A threonine on one of the target's helices is the landmark of this site, surrounded by binder side chains and set among small alanines. The target is a DUF302 domain-containing protein, and its partner is an 80-residue minibinder.

Target sequence: MKRLMTAAAAALIAATPALADFEERRSTDDVATVMDRLEAAVNTAGATVFARVNHGAGAVSVDMELVDAELLVFGNPMLGTPALQDDIRAGLMLPLRVLVYADGEGSVITWETPEGMFDGLEIAAEAPYLERMNGALNNLTAAAAGE

Starting binder sequence: RYEIMEELAKEPENREAIKQFFARYLSVEAERAARAAGGDADGAAAYYYDEDDIDEEELLRNAPDDVYNILYIFLDFKLA

In silico complex, binder last:
């Protein structure tokens, strides 16, 4: 008489590393046009543009090939200060950033979600500034896309 | 959304913020248009719009969705 031991398969609780959550929008317009709209939207919203980085021009300066790609660095202290108060290391991830790059016949607008950006920090999942940051990112990138 | 903003504009503080938004919006768009035509955007101080000259009711009625999306952000920063 052998007891059939049903080995309960130990549920493999894999702590899957949290992948960075990248959002994207597409535009049929070129990188410069989309970036100009994004910069205009940021200025119109009353936020500050800290930098517009042309990665494509950077590549040209060292005789390397790259698709057109530009980064906008922007923010507003009304939005960012609450995150810095909760965890000052959020200053590694702020101000907000949006990348626009050429892909096929158009452009991709991409950014990191605030939740993904602050992953591993002492920032509550329900912090109200996360929704405000998400709203700003979604509305600014929609304006940039021409939507 | 027009109806919501029209109702908000009945309060003087909200109406002034909406006027400030449109003054800013028109200035940014005028500078962009001048740059696209080959103008000197660095000397674009001439693209100032007086808030007192803004007809916010007419502009709200005619504004496209992307302008409204930006307006919501502006109001969140201004009135929060």
């Amino acid at each position: 008489m052998k007891r059939l031991m049903t080995a309960a398969a130990a549920a493999l609780i894999a702590a899957t590393p949290a992948l960075a959550d990248f959002e994207e929008r597409r535009s049929t317009d070129d990188v410069a046009t989309v970036m100009d709209r994004l910069e205009a939207a940021v200025n119109t919203a009353g936020a500050t543009v800290f930098a517009r980085v042309n990665h494509g021009a950077g590549a040209v300066s060292v005789d390397m090939e790259l698709v057109d790609a530009e980064l906008l660095v922007f923010g507003n202290p009304m939005l960012g200060t609450p995150a810095l108060q909760d965890d000052i290391r959020a200053g590694l991830m702020l101000p907000l950033r949006v990348l626009v790059y050429a892909d096929g016949e158009g452009s991709v607008i991409t950014w990191e979600t605030p939740e993904g950006m602050f992953d591993g920090l002492e920032i509550a999942a329900e912090a109200p500034y996360l929704e405000r940051m998400n709203g700003a990112l979604n509305n600014l990138t929609a304006a940039a896309a021409g939507e | 959304r027009y109806e919501i903003m029209e109702e908000l504009a009945k309060e003087p503080e909200n109406r002034e913020a909406i006027k400030q938004f449109f003054a800013r919006y028109l200035s940014v768009e005028a500078e962009r248009a001048a740059r696209a035509a080959g103008g000197d955007a660095d000397g674009a101080a001439a693209y100032y719009y007086d808030e007192d000259d803004i007809d916010e009711e007419e502009l709200l009625r005619n504004a496209p969705d992307d302008v409204y999306n930006i307006l919501y952000i502006f109001l969140d920063f201004k009135l929060a």

All structures and outcomes here are computed, not measured, with each effect resting on how a structure prediction model rates the interface.

That threonine is target Thr44. From binder helix 2, Phe21, Arg24 and Tyr25 gather around it, while Val28 and Arg32 meet target Ala40. From binder helix 4, Ile70, Ile73 and Phe74 cover target Ala45, and Phe77 reaches target Asn76 and Leu79. Every change is made in the binder, and each variant is compared with the baseline, the best design so far.

## Variant 1: Two rings on helix 4

Tyr72 only grazes target Asn139, while Phe74 rests on target Ala45. What follows from changing Tyr72 to Phe and Phe74 to Glu?

Result: The modelled interface deteriorates sharply, and the starting design remains the baseline. No reliable arrangement of the two chains emerges. Burying a charge against an alanine methyl group is probably costly, though the two changes are not tested separately.

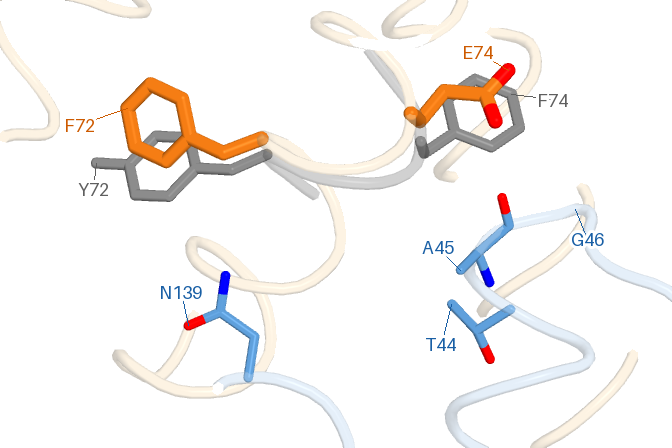
Phe74 to Glu and Tyr72 to Phe near target Thr44, Ala45 and Asn139, with old side chains gray, new ones orange and target residues blue. Throughout, dashed lines are the polar contacts of just the one model drawn; the discussion ignores those that don't recur across predictions.

## Variant 2: Positions 73 and 77

Ile73 sits among target Ala45, Ala136, Asn139 and Leu140, and Phe77 meets target Asn76 and Leu79. How do Ile73 to Lys and Phe77 to Tyr fare?

Result: The variant scores far below the baseline and is dropped. Its placement on the target is uncertain. A charged lysine seems ill suited to this largely nonpolar hollow, and the tyrosine hydroxyl may add to the cost.

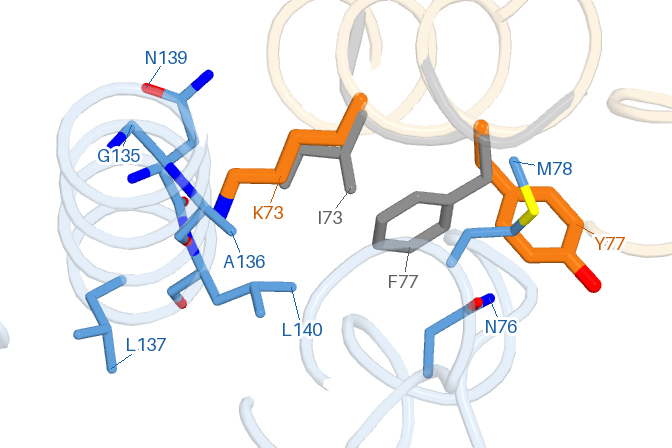
Ile73 to Lys and Phe77 to Tyr, overlaid on the baseline pose near target Asn76, Ala136 and Leu140.

## Variant 3: Two acidic residues

Glu29 on helix 2 brushes target Ala40, and Asp66 on helix 4 lies against target Ala143. What do Glu29 to Leu and Asp66 to Ile do?

Result: The pair is expected to reduce affinity greatly, so the baseline stands. The model cannot place the binder with confidence. One possibility is that a branched, nonpolar isoleucine fits poorly near the start of helix 4.

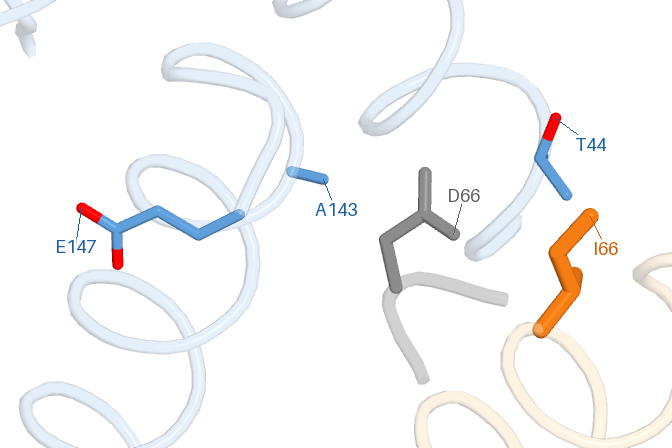
Asp66 to Ile, overlaid on the baseline pose near target Thr44, Ala143 and Glu147.

## Variant 4: Beside the threonine

Phe21 and Arg24 both touch target Thr44. Arg24 also contacts target Gly46 and Asn43, forming a hydrogen bond to the latter's backbone. What happens with Phe21 to Pro and Arg24 to Ala?

Result: This variant comes out far behind in the prediction and is set aside, with no dependable binding geometry. Proline probably distorts helix 2, and alanine's side chain cannot supply the hydrogen bond. Either could account for the loss.

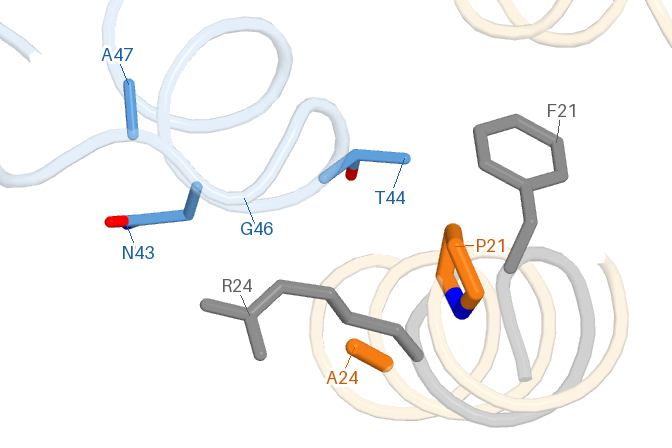
Phe21 to Pro and Arg24 to Ala, overlaid on the baseline pose near target Asn43, Thr44 and Gly46.

## Variant 5: Positions 24, 73 and 76

Arg24 bonds to the backbone of target Asn43, Ile73 fills the hollow by target Ala136, and Asp76 forms a salt bridge with target Arg132. How does the design respond to Arg24 to Tyr, Ile73 to Leu and Asp76 to Leu?

Result: It scores far below the baseline, which stays. The complex is too uncertain for new contacts to be read. Losing arginine's hydrogen bond and reshaping position 73 are plausible causes, but neither is isolated.

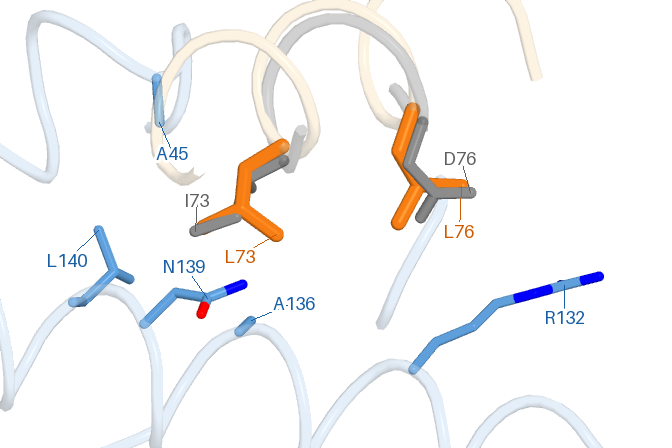
Ile73 to Leu and Asp76 to Leu near target Ala45, Arg132, Ala136 and Leu140.

## Variant 6: Exchanging hydroxyl groups

Tyr25 leans on target Thr44, Glu29 skims target Ala40, and Phe74 covers target Ala45. What is the effect of Tyr25 to Phe, Glu29 to Arg and Phe74 to Tyr?

Result: The modelled interface deteriorates, and the changes are not kept. Both rings retain their partners, and Arg29 finds no lasting contact, so the contacts do not explain the decline. A hydroxyl at position 74 may be awkward to accommodate.

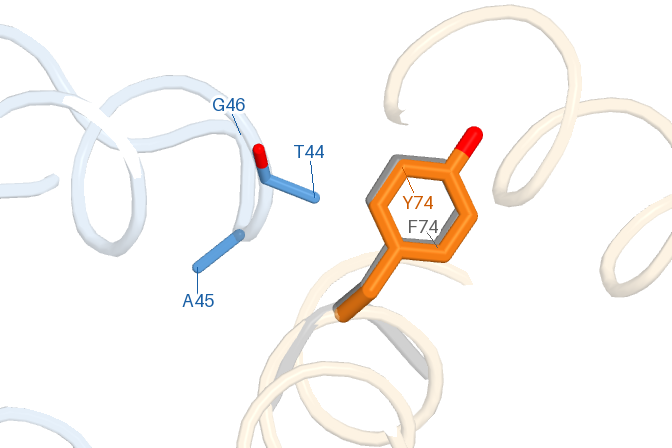
Phe74 to Tyr beside target Thr44, Ala45 and Gly46.

## Variant 7: Positions 25, 32 and 74

Tyr25 and Phe74 lie on target Thr44 and Ala45 respectively, while Arg32 runs along target Arg37 and Ala40. Where do Tyr25 to Thr, Arg32 to Lys and Phe74 to Met leave the design?

Result: It falls far behind in the prediction, and the baseline holds. No convincing docked position appears. Removing both rings probably takes away broad surfaces that cover the target's small side chains and may also brace the binder.

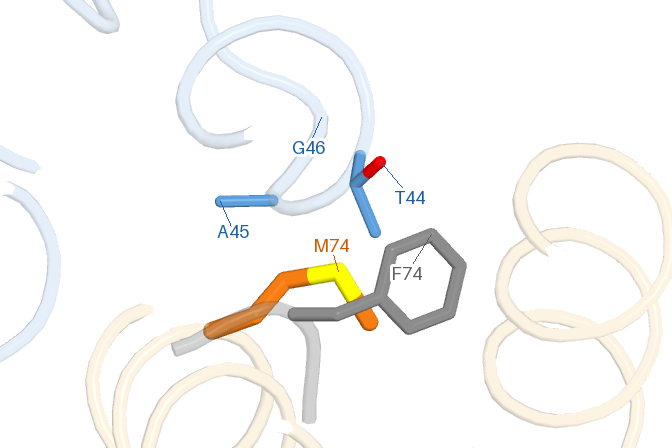
Phe74 to Met beside target Thr44, Ala45 and Gly46.

## Variant 8: Positions 32, 69 and 73

Arg32 touches target Arg37 and Ala40. Asn69 and Ile73 both contact target Asn139, with Asn69 adding a hydrogen bond from its backbone. What comes of Arg32 to Gln, Asn69 to Arg and Ile73 to Leu?

Result: These changes are expected to reduce affinity and are discarded. Gln32 bonds to the backbone of target Asp36, Arg69 reaches target Ala142, and Phe77 gains target Ala45. However, target Asn139 loses both the hydrogen bond and its contact with position 73. The added contacts may not make up for a poorer fit along helix 4.

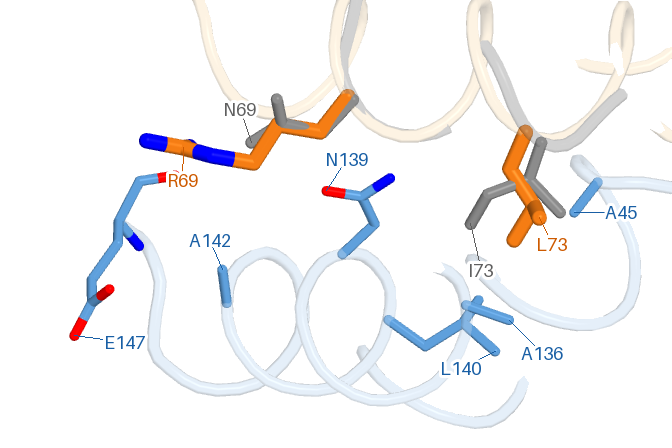
Ile73 to Leu and Asn69 to Arg near target Ala136, Asn139, Leu140 and Ala142.

## Variant 9: The aspartates at 66 and 76

Asp66 rests against target Ala143, and Asp76 pairs with target Arg132. How do Asp66 to Ser and Asp76 to Ala compare with the baseline?

Result: The modelled interface improves, and this variant becomes the baseline. Ser66 stays on target Ala143 and forms a backbone-to-backbone hydrogen bond with target Glu147. Ala76 has no stable partner, and Ile73 loses target Leu140. Removing a negative charge near target Glu147 may help, although the credit could belong to either change. The salt bridge is dispensable in this combination.

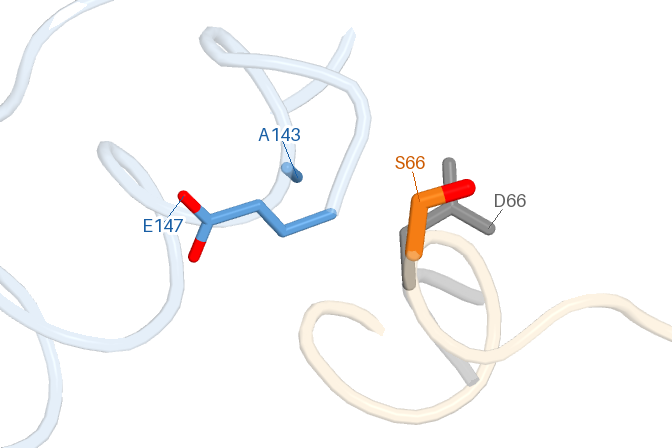
Asp66 to Ser beside target Ala143 and Glu147.

## Variant 10: Positions 32, 74 and 77

Arg32 now touches target Ala40, Phe74 covers target Ala45, and Phe77 spans target Asn76 and Leu79. What do Arg32 to Met, Phe74 to Tyr and Phe77 to Leu bring?

Result: The variant scores far below the baseline and is dropped. Met32 adds target Arg37, Tyr74 keeps target Ala45, and Ile73 regains target Leu140, but Leu77 no longer reaches target Leu79. That lost nonpolar contact may matter, as may the hydroxyl at 74, shared with variant 6.

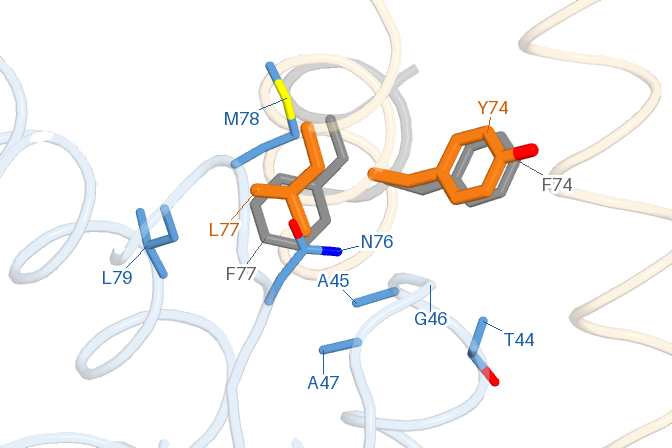
Phe77 to Leu and Phe74 to Tyr near target Ala45, Asn76 and Leu79.

## Variant 11: Positions 24, 28 and 66

Arg24 engages target Asn43 and Thr44, Val28 sits on target Ala40, and Ser66 meets target Ala143 and Glu147. What happens on changing Arg24 to Asn, Val28 to Ser and Ser66 to Lys?

Result: Predicted affinity drops steeply, and the baseline is unchanged. The binder has no well-defined position. Asparagine may be too short to reach the target backbone, serine offers less nonpolar surface than valine, and lysine could crowd position 66.

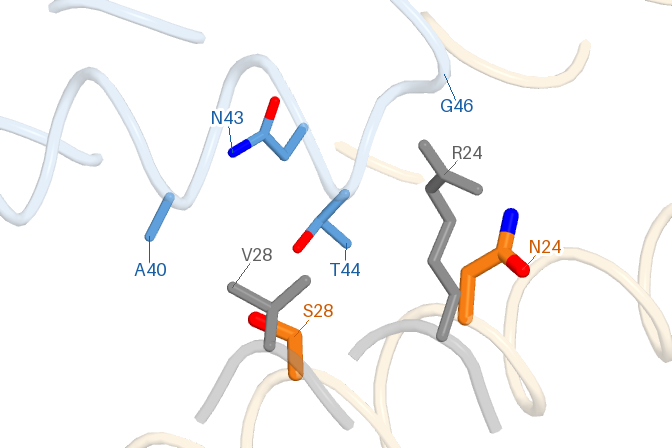
Arg24 to Asn and Val28 to Ser near target Ala40, Asn43 and Thr44.

## Variant 12: A loop and helix 4

The binder's own Ala45 lies in a loop with no regular target contact. Ile73 touches target Ala45, Ala136 and Asn139, and Phe77 touches target Asn76 and Leu79. How do binder Ala45 to Asp, Ile73 to Val and Phe77 to Ile fare?

Result: The variant comes out ahead in the prediction, and all three changes enter the baseline. Val73 keeps the old partners and adds target Leu140, while Ile77 adds target Met78. Binder Asp45 stays off the target, and Asn69 loses its hydrogen bond to target Asn139. The smaller branched side chains probably let helix 4 settle more snugly, though no change is tested alone.

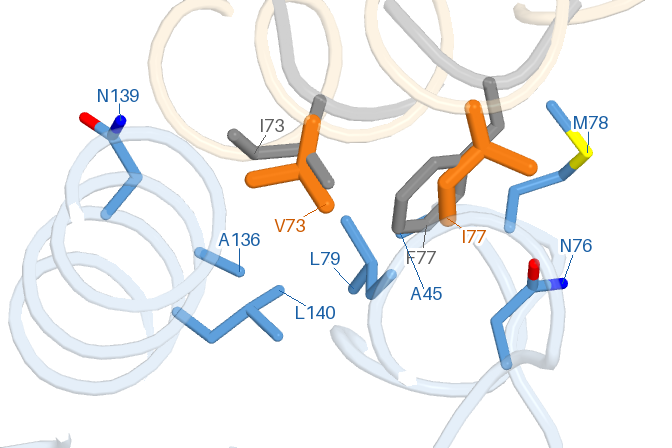
Ile73 to Val and Phe77 to Ile near target Ala45, Met78, Leu79 and Leu140.

## Variant 13: Positions 14 and 51

Neither Asn14 in helix 2 nor Glu51 in a loop makes sustained contact with the target. What follows from Asn14 to Gly and Glu51 to Pro?

Result: The variant scores about level with the baseline, which is retained. Neither new residue engages the target, and any shift in backbone flexibility seems not to reach the interface.

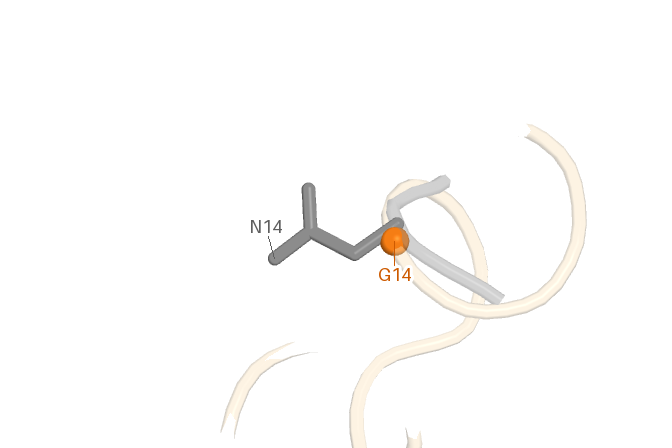
Asn14 to Gly, with no target residue near enough to draw.

## Variant 14: Positions 1, 11 and 78

Loop residues Arg1 and Glu11 lack consistent target partners, as does Lys78 on helix 4. What is the effect of Arg1 to Pro, Glu11 to Asp and Lys78 to Gln?

Result: Expected affinity is essentially unchanged, and the baseline stays. The replacements also lack partners. Although position 78 adjoins Ile77, the turn of the helix probably points it elsewhere.

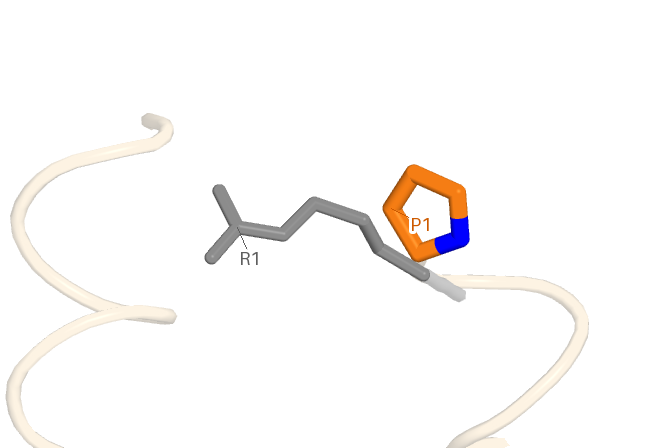
Arg1 to Pro, with no target residue close enough to show.

## Variant 15: Positions 24, 65 and 66

Arg24 bonds to target Asn43 and touches target Thr44, Asp65 grazes target Glu147, and Ser66 rests on target Ala143. What do Arg24 to Glu, Asp65 to Tyr and Ser66 to Ala do?

Result: The modelled interface deteriorates greatly, and none is kept. Glu24 still touches target Thr44 but loses the hydrogen bond. Tyr65 remains marginal, while Ala66 keeps target Ala143 and makes a backbone bond to target Glu147. Position 24 is the likeliest cause, since a carboxylate cannot donate a hydrogen bond to a backbone carbonyl.

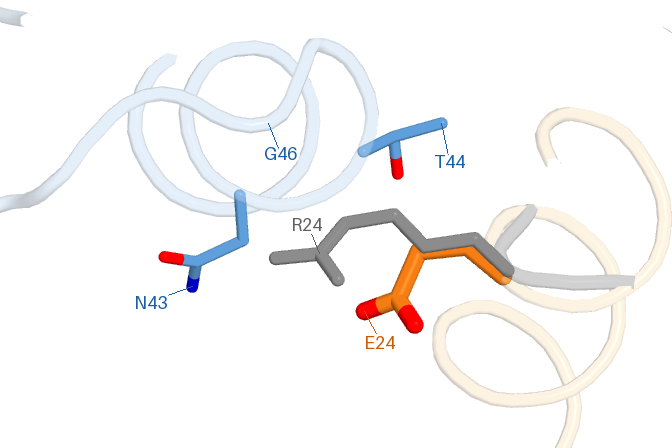
Arg24 to Glu beside target Asn43, Thr44 and Gly46.

## Variant 16: Leading into helix 4

Leu59 in helix 3 and Pro64 in the following loop have no persistent target contacts. How does the design respond to Leu59 to Met and Pro64 to Asp?

Result: The prediction is roughly a tie, so the baseline stands. Neither new residue settles on the target. Ser66 gains a hydrogen bond to the backbone of target Glu147, which apparently adds little at this edge of the site.

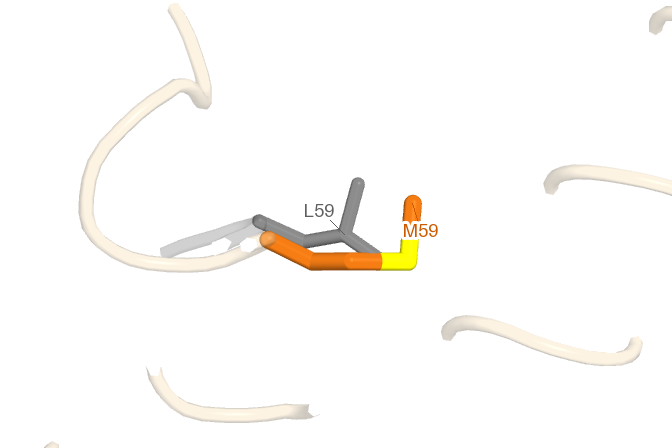
Leu59 to Met, with no target residue within drawing range.

## Variant 17: Two loop glycines

Binder Gly39 and Gly43 sit in a loop without lasting target contact. What comes of Gly39 to Glu and Gly43 to Asp?

Result: The modelled interface holds steady, and the changes are not adopted. Both acidic side chains stay clear of the target, presumably facing water.

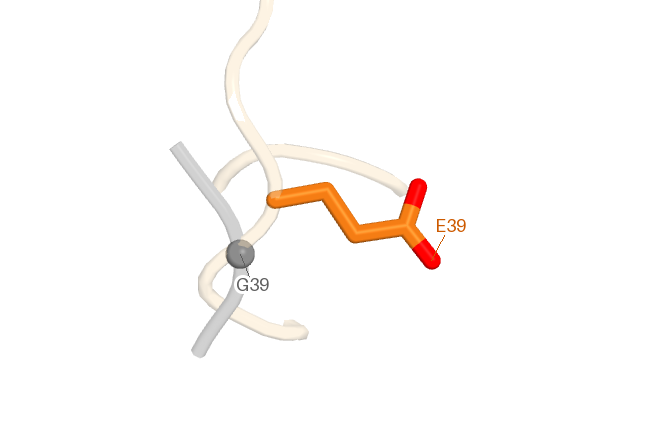
Gly39 to Glu, with no target residue close enough to appear.

## Variant 18: Positions 73, 77 and 80

Val73 nestles among target Ala45, Ala136, Asn139 and Leu140. Ile77 meets target Asn76, Met78 and Leu79, and Ala80, just beyond the helix, brushes target Met78. What happens with Val73 to Leu, Ile77 to Val and Ala80 to Arg?

Result: The variant scores far below the baseline and is discarded. No trustworthy complex is predicted. Leucine may have an unsuitable shape for the hollow, consistent with variants 5 and 8, while valine may fall short at 77. Arg80 could also contribute.

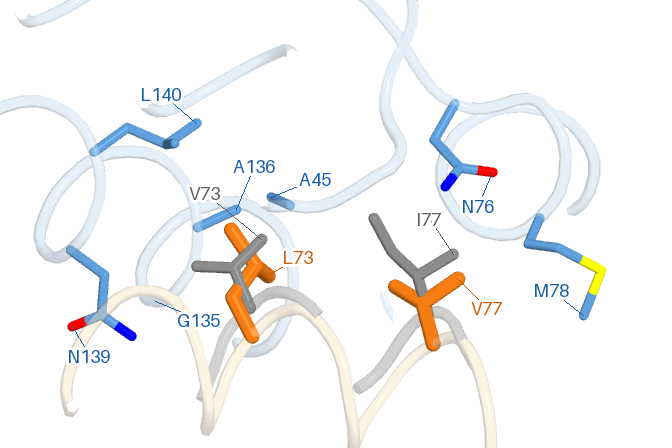
Val73 to Leu and Ile77 to Val near target Ala45, Asn76, Met78 and Leu140.

## What this target wants

The best design overall is variant 12, which carries binder Ala45 to Asp, Asp66 to Ser, Ile73 to Val, Asp76 to Ala and Phe77 to Ile. It scores far above the starting design, and its interface is predicted with confidence.

Final binder sequence: RYEIMEELAKEPENREAIKQFFARYLSVEAERAARAAGGDADGADAYYYDEDDIDEEELLRNAPDSVYNILYVFLAIKLA

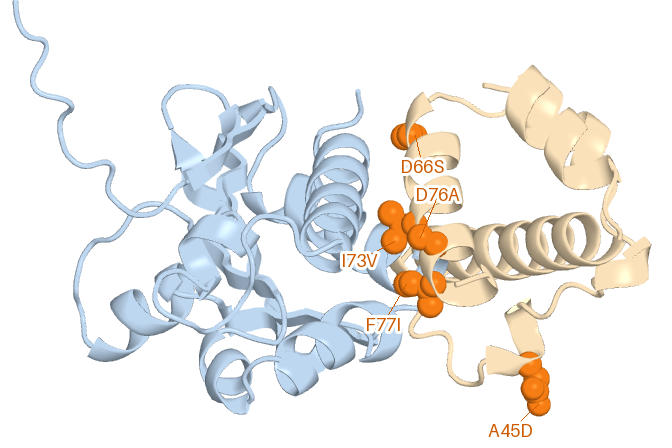
The final complex, with the target pale blue, the binder pale orange and side chains that differ from the start as orange spheres.

The predictions favor close, mostly nonpolar packing around target Thr44 and Ala45. On binder helix 2, that means rings at 21 and 25, Val28 and Arg32 against target Ala40, and an arginine at 24 to bond with the backbone of target Asn43. On helix 4, they favor a small, neutral serine at 66, a compact valine at 73, phenylalanine at 74, and isoleucine at 77 to reach target Met78 and Leu79. Binder Asn69 lies against target Asn139, and Ile70 spans target Ala41, Thr44, Ala45 and Ala143, though no variant tests Ile70.

The same predictions argue against replacing Arg24, putting proline at 21, placing a charge at 73 or 74, or using leucine at 73 or tyrosine at 74. Because the changes come in groups, each preference is an inference. The salt bridge to target Arg132 appears optional, and variants confined to positions off the interface make little difference. In these models, the fit of the central side chains seems to matter more than extra polar contacts at the rim.